Swapping residues in a nanobody against a Mycena lectin domain protein

The target is a ricin B lectin domain-containing protein from Mycena.

Target sequence: MTAIPTDGTAYVMQDGRTTRCVTLGASPATNYAKIGMEVCVAGSTSQQWKAVSTNADGIHFAFASVAAPSTYLSYVSAEIPNSGGQASLYQQSMGHPEPLEFLLQPAPTANMSILYFSNGPGGVLTANTPDTAANPSQPSPLMMEIVTIDSFTFAYTEPSQFWGFTPVA

Starting nanobody, numbered sequentially along the chain: QVQLQESGGGLVQPGGSLRLSCAASGSISRFNFMGWYRQVPGKERELVATILHERYTYFADSARGRFTISRGNAKNTVYLQMNNLKPEDTAVYYCWSKNPADPDDQTWGQGTQVTVSS

Folding the sequences together gives this model.
Amino acid sequence: MTAIPTDGTAYVMQDGRTTRCVTLGASPATNYAKIGMEVCVAGSTSQQWKAVSTNADGIHFAFASVAAPSTYLSYVSAEIPNSGGQASLYQQSMGHPEPLEFLLQPAPTANMSILYFSNGPGGVLTANTPDTAANPSQPSPLMMEIVTIDSFTFAYTEPSQFWGFTPVA
Amino acid sequence: QVQLQESGGGLVQPGGSLRLSCAASGSISRFNFMGWYRQVPGKERELVATILHERYTYFADSARGRFTISRGNAKNTVYLQMNNLKPEDTAVYYCWSKNPADPDDQTWGQGTQVTVSS
């Protein structure tokens, strides 16, 4: 697990809270499949994301789906809240808005990063933790949300906003 | 290794305005908080305002509504615009920076005097 991916390498992406994997949801088509957090399955290409460097600085990336090449981790503008609330993440294909670009900053947890949306509506990549009282294997939403900062310590404190990258062999 | 240098302090009448500037020397992450604390002789240093990413601001209750904070990330500079100044705003104002990813990372400037004289 690493905090900063390498251009062109495919990764499993996991947050610091749920131990789930960023997953391209089932879709009959080539665009707009919802992206969420599901139990990790070794070898599942729907959970594999190719890091694509978008700037020479080594900390800006987009993430292309391995299962559906030419599509990216992104959002649908119709779901962007007017007042800075949550928004779901979706697959986007060629010919739609530019791939969502992330700016990576080190998280307090070793080998993890905060993923800021650098060319989108703002906020950070967040694994929403569902009420899993019934079933921990139940999928949970992947969201963009306002970054959580403790107002007393001024530190990042929300592990569902910390992201690690495990290379696919 | 970041060094912070304040400027813009001085003497002002009640109701007046001052603009403090703080410039970082050397490399500072745009992901650091930058902001201002103040200290009255004989009292503890207290928070005035902070900003992260030009978007995330926090103000002490005594400053809210009267002060604004802004940051030029390309220049590693933070500004505190202080309006409607009162005698109780008289203090040494310190620039401050903190990396929110590292709980032990703090840097302080040398301070600039603000005096609000009735």
């Amino acid at each position: 697990m690493t905090a900063i991916p390498t251009d062109g390498t495919a990764y499993v992406m996991q947050d610091g809270r749920t131990t789930r994997c960023v997953t391209l949801g089932a879709s009959p088509a080539t665009n707009y499949a919802k992206i969420g957090m599901e139990v990790c399955v070794a070898g599942s290409t729907s959970q594999q994301w190719k890091a694509v460097s978008t700037n020479a600085d080594g900390i800006h990336f987009a993430f292309a789906s391995v299962a559906a090449p030419s599509t990216y981790l992104s959002y649908v503008s119709a779901e962007i809240p007017n007042s800075g609330g949550q928004a779901s993440l979706y697959q986007q294909s060629m010919g739609h808005p530019e791939p969502l670009e992330f700016l990576l900053q080190p998280a307090p947890t070793a080998n993890m990063s905060i993923l800021y949306f650098s060319n989108g509506p703002g906020g950070v990549l967040t694994a929403n933790t569902p009420d899993t009282a019934a079933n921990p294997s139940q999928p949970s939403p992947l969201m963009m949300e306002i970054v959580t900062i403790d107002s007393f310590t001024f530190a990042y404190t929300e592990p569902s906003q910390f992201w690690g990258f495990t290379p696919v062999a | 290794q970041v060094q912070l240098q304040e400027s813009g302090g001085g003497l002002v009448q009640p109701g007046g305005s001052l603009r403090l500037s703080c410039a970082a020397s050397g490399s500072i992450s745009r992901f650091n908080f930058m902001g201002w604390y103040r200290q009255v002789p004989g009292k503890e240093r207290e928070l005035v305002a902070t900003i992260l990413h030009e978007r995330y601001t926090y103000f002490a209750d005594s400053a809210r509504g009267r002060f604004t904070i802004s940051r030029g990330n390309a220049k590693n500079t933070v500004y505190l615009q202080m309006n409607n100044l009162k005698p109780e705003d008289t203090a040494v104002y310190y620039c401050w920076s903190k990396n929110p990813a590292d709980p032990d990372d703090q840097t302080w400037g040398q301070g600039t005097q603000v005096t609000v004289s009735s």

All structures and effects on binding here are computational predictions, not measurements.

1. Binder Arg30 in CDR1 grazes target His60 and Leu103, while Ala101 in CDR3 rests on target Ala107 and Pro108. What do Arg30Asn and Ala101Val do together? Result: Predicted binding is reduced, and the starting design remains the parent sequence. The complex cannot be modelled reliably, so neither swap can be singled out.

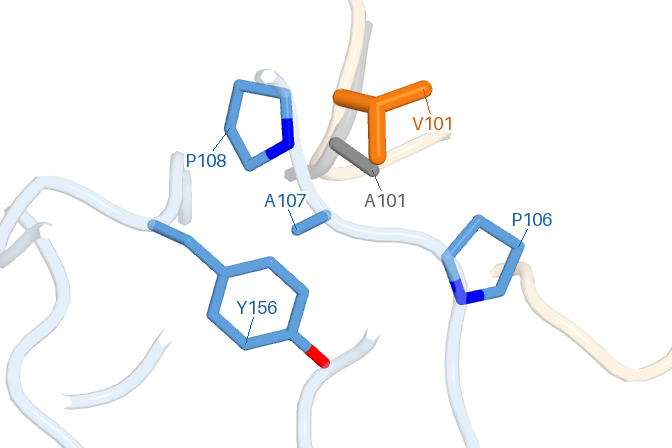
Ala101Val beside target Pro106, Ala107, Pro108 and Tyr156, with the old side chain gray, the new one orange and target residues blue. Only one of the repeated predictions is pictured each time, with dashes for its possible hydrogen bonds; the description keeps to bonds found in a majority of the models.

2. Binder Arg55 in CDR2 only brushes target Gly122. How does Arg55Gln fare? Result: Predicted binding is improved, and this design becomes the parent sequence. Gln55 lightly touches target Pro121 and Gly122, while binder Phe31 loses its backbone hydrogen bond to target Gln105. These contacts do not explain the gain, though a shorter, neutral side chain may suit this uncharged loop.

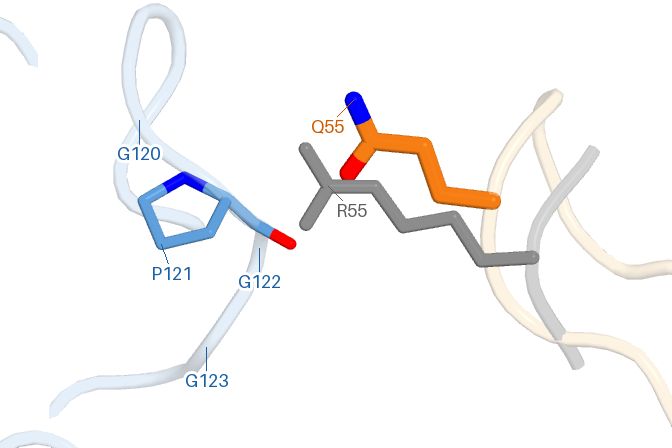
Arg55Gln near target Gly120, Pro121, Gly122 and Gly123.

3. In CDR1, binder Phe31 lies against target Leu103 and Gln105, and Phe33 against target Ile149 and Phe154. What follows from Phe31Met with Phe33Val? Result: The modelled interaction gets much weaker, with no dependable binding position, so the parent sequence stays. Both replacements are hydrophobic, which suggests that ring size or shape matters at one or both sites.

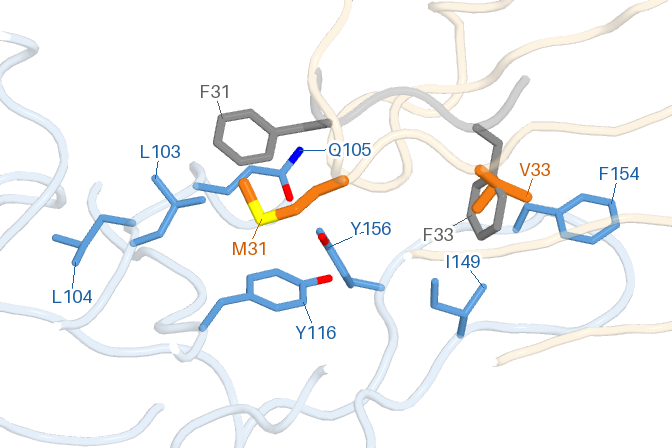
Phe31Met and Phe33Val with target Leu103, Gln105, Ile149 and Phe154.

4. In the parent sequence, binder Ala101 now contacts target Tyr156. What does Ala101Val do alone? Result: The swap is expected to hurt and is dropped. Val101 meets target Pro106, Ala107 and Pro108 instead. Binder Arg30, Phe31 and Leu52 gain contacts, but Phe31 leaves target Leu103, Tyr56 leaves target Val147, and Tyr58 leaves target Phe154. Valine branches close to the backbone, which may nudge the binder into a poorer fit.

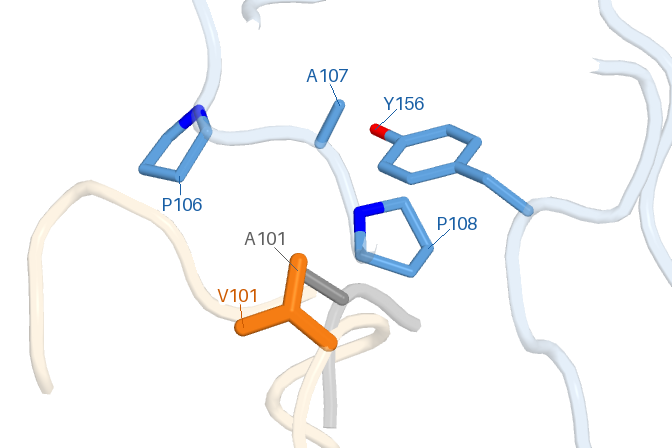
Ala101Val with target Pro106, Ala107, Pro108 and Tyr156.

5. In CDR2, binder Thr50 sits against target Phe154, and Leu52 skims target Tyr116 and Tyr156. How do Thr50Gly and Leu52Glu affect binding? Result: Predicted binding is sharply reduced, the arrangement is uncertain, and neither swap is kept. Glycine may leave a gap beside Phe154, and glutamate may put an unpaired charge among aromatic rings.

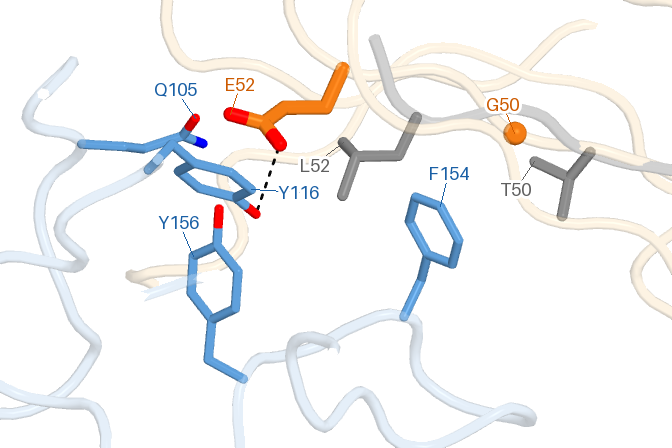
Thr50Gly and Leu52Glu with target Gln105, Tyr116, Phe154 and Tyr156.

6. Binder Phe33 touches target Ile149 and Phe154, and Ala101 touches target Tyr156. What happens with Phe33Ser and Ala101Val? Result: The pair is expected to hurt badly and is discarded, with no trustworthy model of the complex. The loss exceeds that from Ala101Val alone, suggesting that small, polar serine is a poor substitute for the ring.

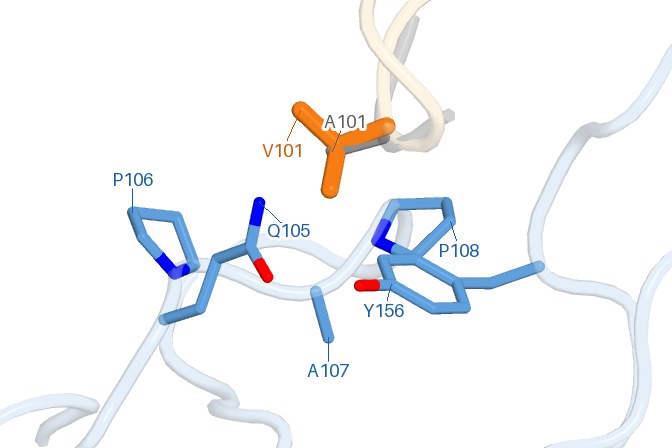
Ala101Val with target Gln105, Pro106, Pro108 and Tyr156.

7. Binder Tyr56 in CDR2 hydrogen-bonds to the backbone of target Gly123 and leans on target Ile146 and Val147. What if Tyr56Trp joins Phe33Tyr, by target Ile149 and Phe154, and Ala101Tyr, by target Tyr156? Result: The modelled interaction gets far weaker, and the parent sequence stands. The binder has no reliable placement. Every swap adds bulk, so crowding is plausible, but its source is unknown.

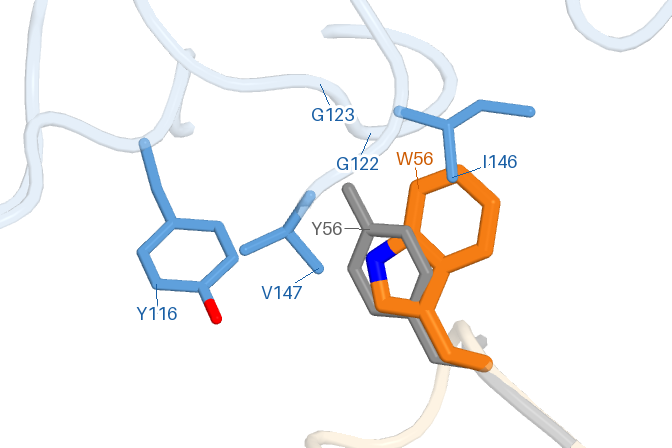
Tyr56Trp laid onto the earlier design's pose, with target Tyr116, Gly123, Ile146 and Val147.

8. Binder Phe31 meets target Leu103 and Gln105, while Phe33 meets target Ile149 and Phe154. What is the effect of Phe31Leu with Phe33Tyr? Result: Predicted binding is greatly reduced, and the design is set aside with its geometry unresolved. Leucine gives up a flat ring, and tyrosine brings a hydroxyl to a nonpolar patch. Either could be responsible.

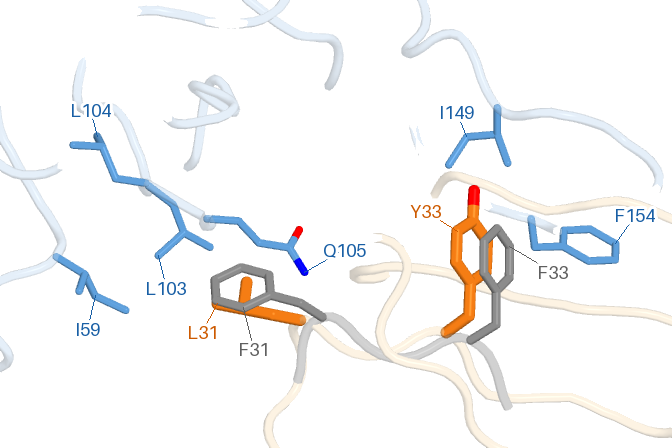
Phe31Leu and Phe33Tyr with target Leu103, Gln105, Ile149 and Phe154.

9. Binder Phe31 contacts target Leu103 and Gln105, Gln55 grazes target Pro121 and Gly122, and Lys98 in CDR3 lies along target Thr153 and Phe154. How do Phe31Ile, Gln55Lys and Lys98Pro fare? Result: They are expected to hurt, so the parent sequence holds. No convincing complex emerges. The lost ring, the restored charge at 55 or a proline constraining CDR3 could each contribute.

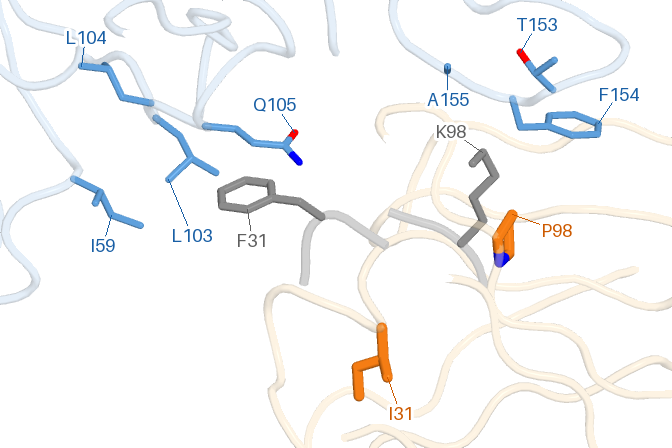
Phe31Ile and Lys98Pro laid onto the earlier design's pose, with target Leu103, Gln105, Thr153 and Phe154.

10. Binder Tyr56 bonds to the target's Gly123 backbone and touches Ile146 and Val147, while binder Ala101 meets target Tyr156. What do Tyr56Phe and Ala101Met do? Result: The modelled interaction gets stronger, making this the new parent sequence. The binder shifts, bringing Phe56 against target Tyr116 and Gly122, and Met101 against target Pro106. Binder Arg30 gains target Ile59, and Phe31 trades target Leu103 for Pro106 and regains its bond to Gln105. Binder Lys98 and Pro100 let go of target Thr153 and Ala155, respectively. Losing the hydroxyl may free ring 56 to find an aromatic partner, though neither swap is tested alone.

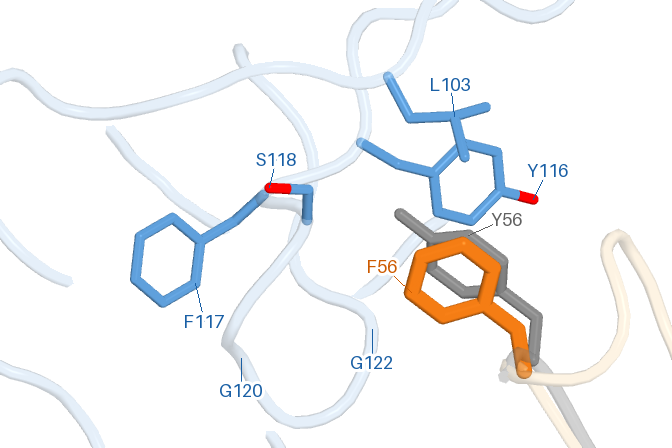
Tyr56Phe, with the old binder laid onto the new pose, near target Leu103, Tyr116, Phe117 and Gly122.

11. Binder Arg30 now hydrogen-bonds to the backbone of target Asp57 and rests on target Ile59, while Lys98 lies against target Phe154. What comes of Arg30Ile and Lys98Arg? Result: Predicted binding is much reduced, and both swaps are dropped. Ile30 loses the hydrogen bond and only brushes Ile59. Arg98 leaves Phe154 and bonds to the backbone of target Thr153, perhaps a poor exchange for packing against that ring.

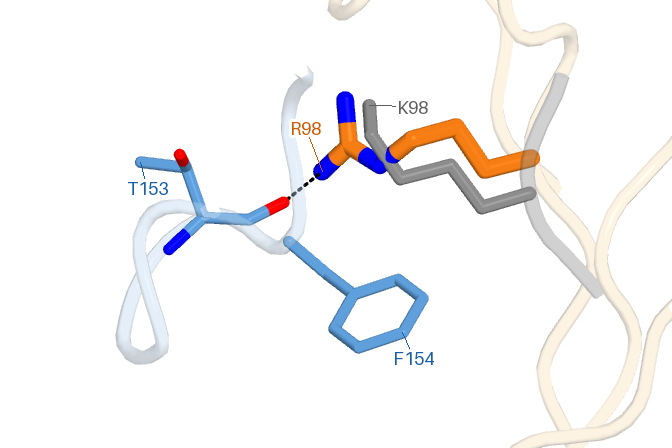
Lys98Arg with target Thr153 and Phe154.

12. Binder Tyr58 in CDR2 and Trp96 in CDR3 both contact target Phe154, and Met101 contacts target Pro106. How do Tyr58Leu, Trp96Phe and Met101Ala change things? Result: Predicted binding is greatly improved, and this design becomes the parent sequence. Leu58 settles on target Val147 and Ile149, Phe96 keeps Phe154, and Ala101 nestles among target Pro106, Ala107, Pro108 and Tyr156. Binder framework residues Tyr37 and Leu47 reach target Ser151, the former through a hydrogen bond to its backbone, and binder Phe56 gains target Phe117. CDR1 gives up some contacts, including Phe31's bond to target Gln105. Smaller side chains may let the surfaces close together, but the credit belongs to the set.

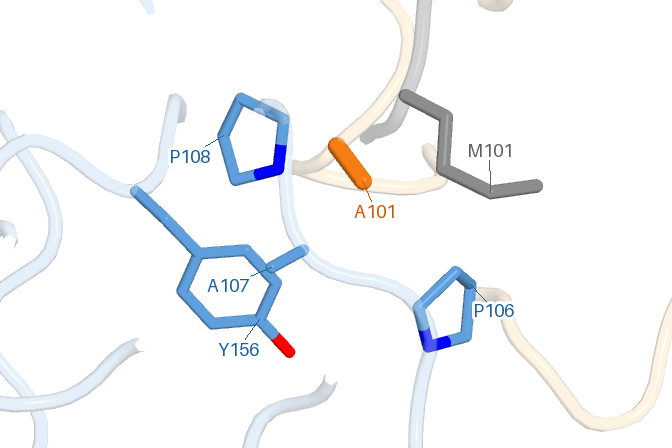
Met101Ala with target Pro106, Ala107, Pro108 and Tyr156.

13. Binder Arg30 still bonds to the target's Asp57 backbone and touches its Ile59. What does Arg30Pro do? Result: Predicted binding is essentially unchanged, and the parent sequence keeps arginine. Pro30 loses both contacts and merely grazes target Gln105, so they appear dispensable. This makes Lys98Arg the likelier cause of the loss in design 11, although isoleucine need not behave like proline.

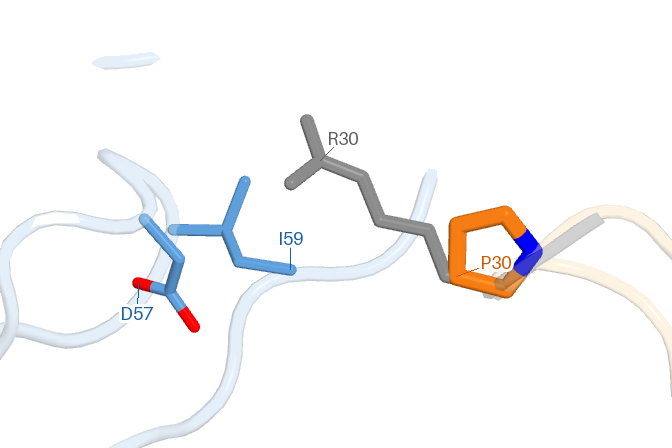
Arg30Pro with target Asp57 and Ile59.

14. Binder Phe33 and Phe96 both press on target Phe154, and Phe33 also covers target Ile149. What happens with Phe33Ala and Phe96Val? Result: The modelled interaction gets much weaker, and the swaps are rejected. Ala33 retains only Phe154, and Val96 makes no lasting contact. Binder His53 gains a hydrogen bond to target Gln105, but Arg30 loses its bond to target Asp57, Leu47 leaves target Phe154, and Phe56 leaves target Phe117. Removing both rings probably hollows out the pocket around Phe154.

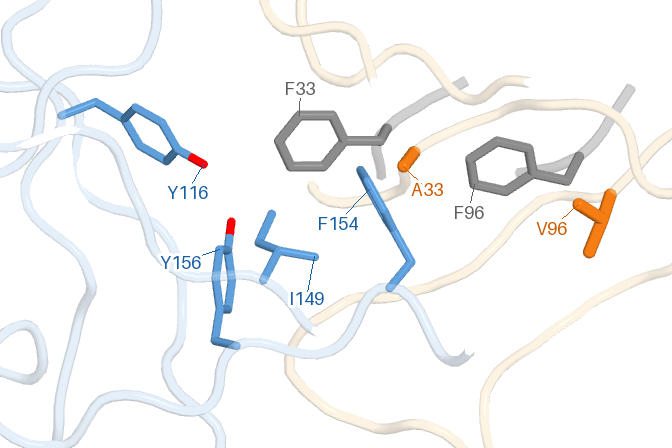
Phe33Ala and Phe96Val with target Tyr116, Ile149, Phe154 and Tyr156.

15. Binder Thr50 adjoins target Phe154, while Phe33 spans target Ile149 and Phe154. How does Phe33Val with Thr50Asp fare? Result: This pair is expected to hurt severely and is not kept. Val33 has no stable target contact, and Asp50 only skims Ile149. Binder Phe31 recovers its bond to target Gln105, but Leu47 loses target Ser151, and Pro100 loses target Ile149 and Ala155. The nonpolar pocket likely suffers from the missing ring, the added charge or both.

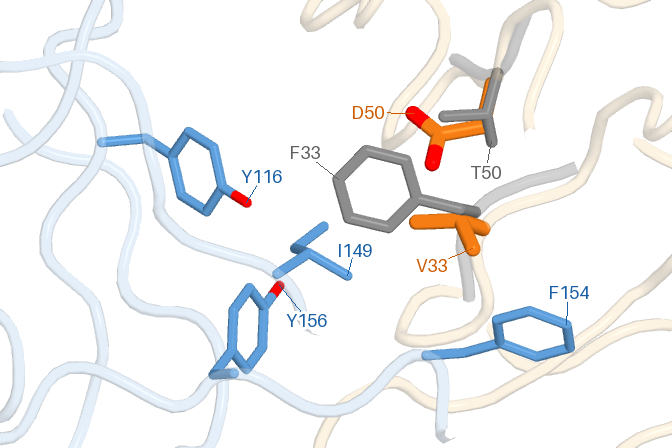
Phe33Val and Thr50Asp with target Tyr116, Ile149, Phe154 and Tyr156.

16. Binder Phe33 sits against target Ile149 and Phe154. What does Phe33Lys do by itself? Result: Predicted binding is sharply reduced, no credible complex forms, and the parent sequence stays. Here the loss belongs to position 33 alone. A flexible, charged chain probably cannot replace a nonpolar ring at this site, consistent with the losses in every other design that changes it.

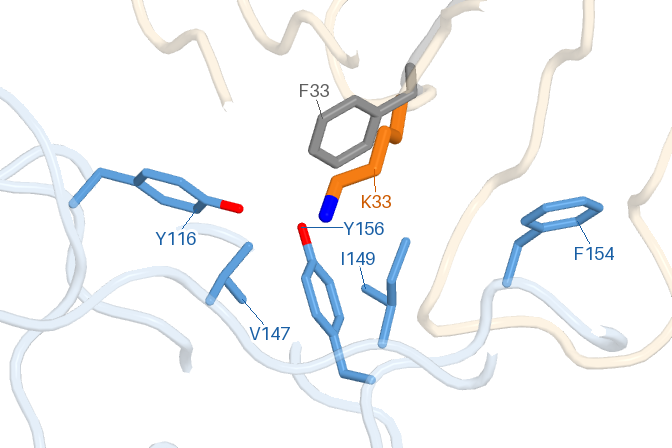
Phe33Lys with target Val147, Ile149, Phe154 and Tyr156.

17. Binder Leu52 contacts target Gln105 and Tyr116, and Lys98 contacts target Phe154. Binder Pro100 in CDR3 touches target Ile149, Phe154, Ala155 and Tyr156, with a backbone-to-backbone hydrogen bond to the last. What follows from Leu52Phe, Lys98Arg and Pro100Val? Result: The modelled interaction gets far weaker, and the design is dropped without a reliable structure. Proline may hold the loop in shape for that bond, but the extra bulk at 52 and 98 could also be responsible.

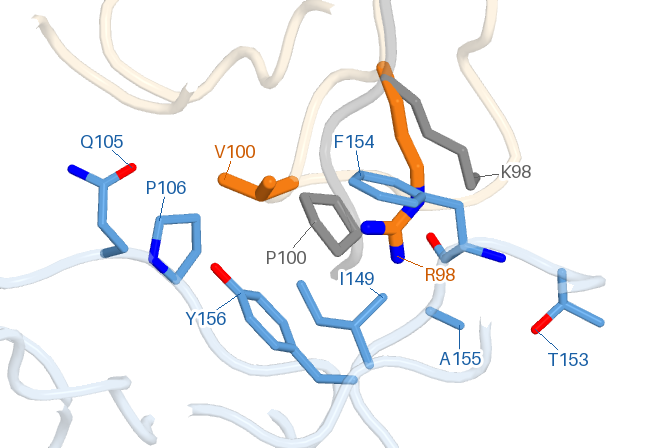
Lys98Arg and Pro100Val laid onto the earlier design's pose, with target Thr153, Phe154, Ala155 and Tyr156.

18. Binder Phe56 lies among target Leu103, Tyr116, Phe117 and Ser118, Arg30 engages target Asp57 and Ile59, and Asn99 in CDR3 brushes target Pro106. What do Arg30Tyr, Phe56Val and Asn99Arg do? Result: They are expected to hurt greatly, leaving the parent sequence in place. The binder's position is uncertain. Valine may be too short to fill the site of Phe56, though the other swaps cannot be cleared.

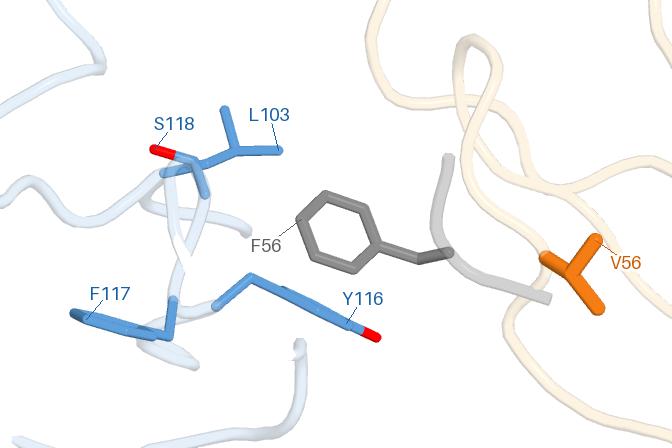
Phe56Val laid onto the earlier design's pose, with target Leu103, Tyr116, Phe117 and Ser118.

The best overall is design 12, which differs from the start by Arg55Gln, Tyr56Phe, Tyr58Leu and Trp96Phe. Its predicted binding is greatly improved, and its interface is modelled with confidence.

Final sequence: QVQLQESGGGLVQPGGSLRLSCAASGSISRFNFMGWYRQVPGKERELVATILHEQFTLFADSARGRFTISRGNAKNTVYLQMNNLKPEDTAVYYCFSKNPADPDDQTWGQGTQVTVSS

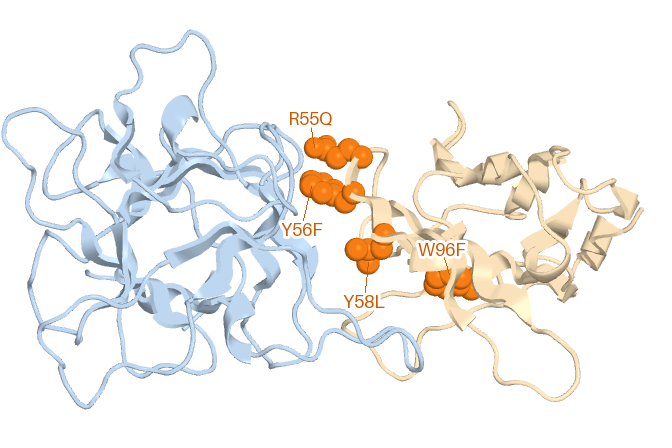
The whole final complex, with the target pale blue, the binder pale orange and side chains that differ from the start as orange spheres.

The predictions favor a close, largely nonpolar enclosure for target Phe154, built from binder Phe33, Leu47, Thr50, Phe96, Lys98 and Pro100. Phenylalanine at 33 is the best-supported requirement. They also favor leucine at 58 against target Val147 and Ile149, and phenylalanine at 56 with leucine at 52 on the target strand around Tyr116, although these choices are never tested singly.

Around that core, the models prefer neutral glutamine to arginine at 55, where it ends up bonding to the target's Ser118 backbone. Proline at 100 pairs its backbone with target Tyr156, alanine at 101 fits beside target Pro106 to Pro108, and Phe31 meets target Pro106. Position 30 tolerates proline.

The predictions argue against lysine at 33 and valine at 101. On the weaker evidence of combined swaps, they also discourage removing the rings at 31, 33, 56 or 96, adding a hydroxyl at 33, placing acidic residues at 50 or 52, and putting arginine at 98.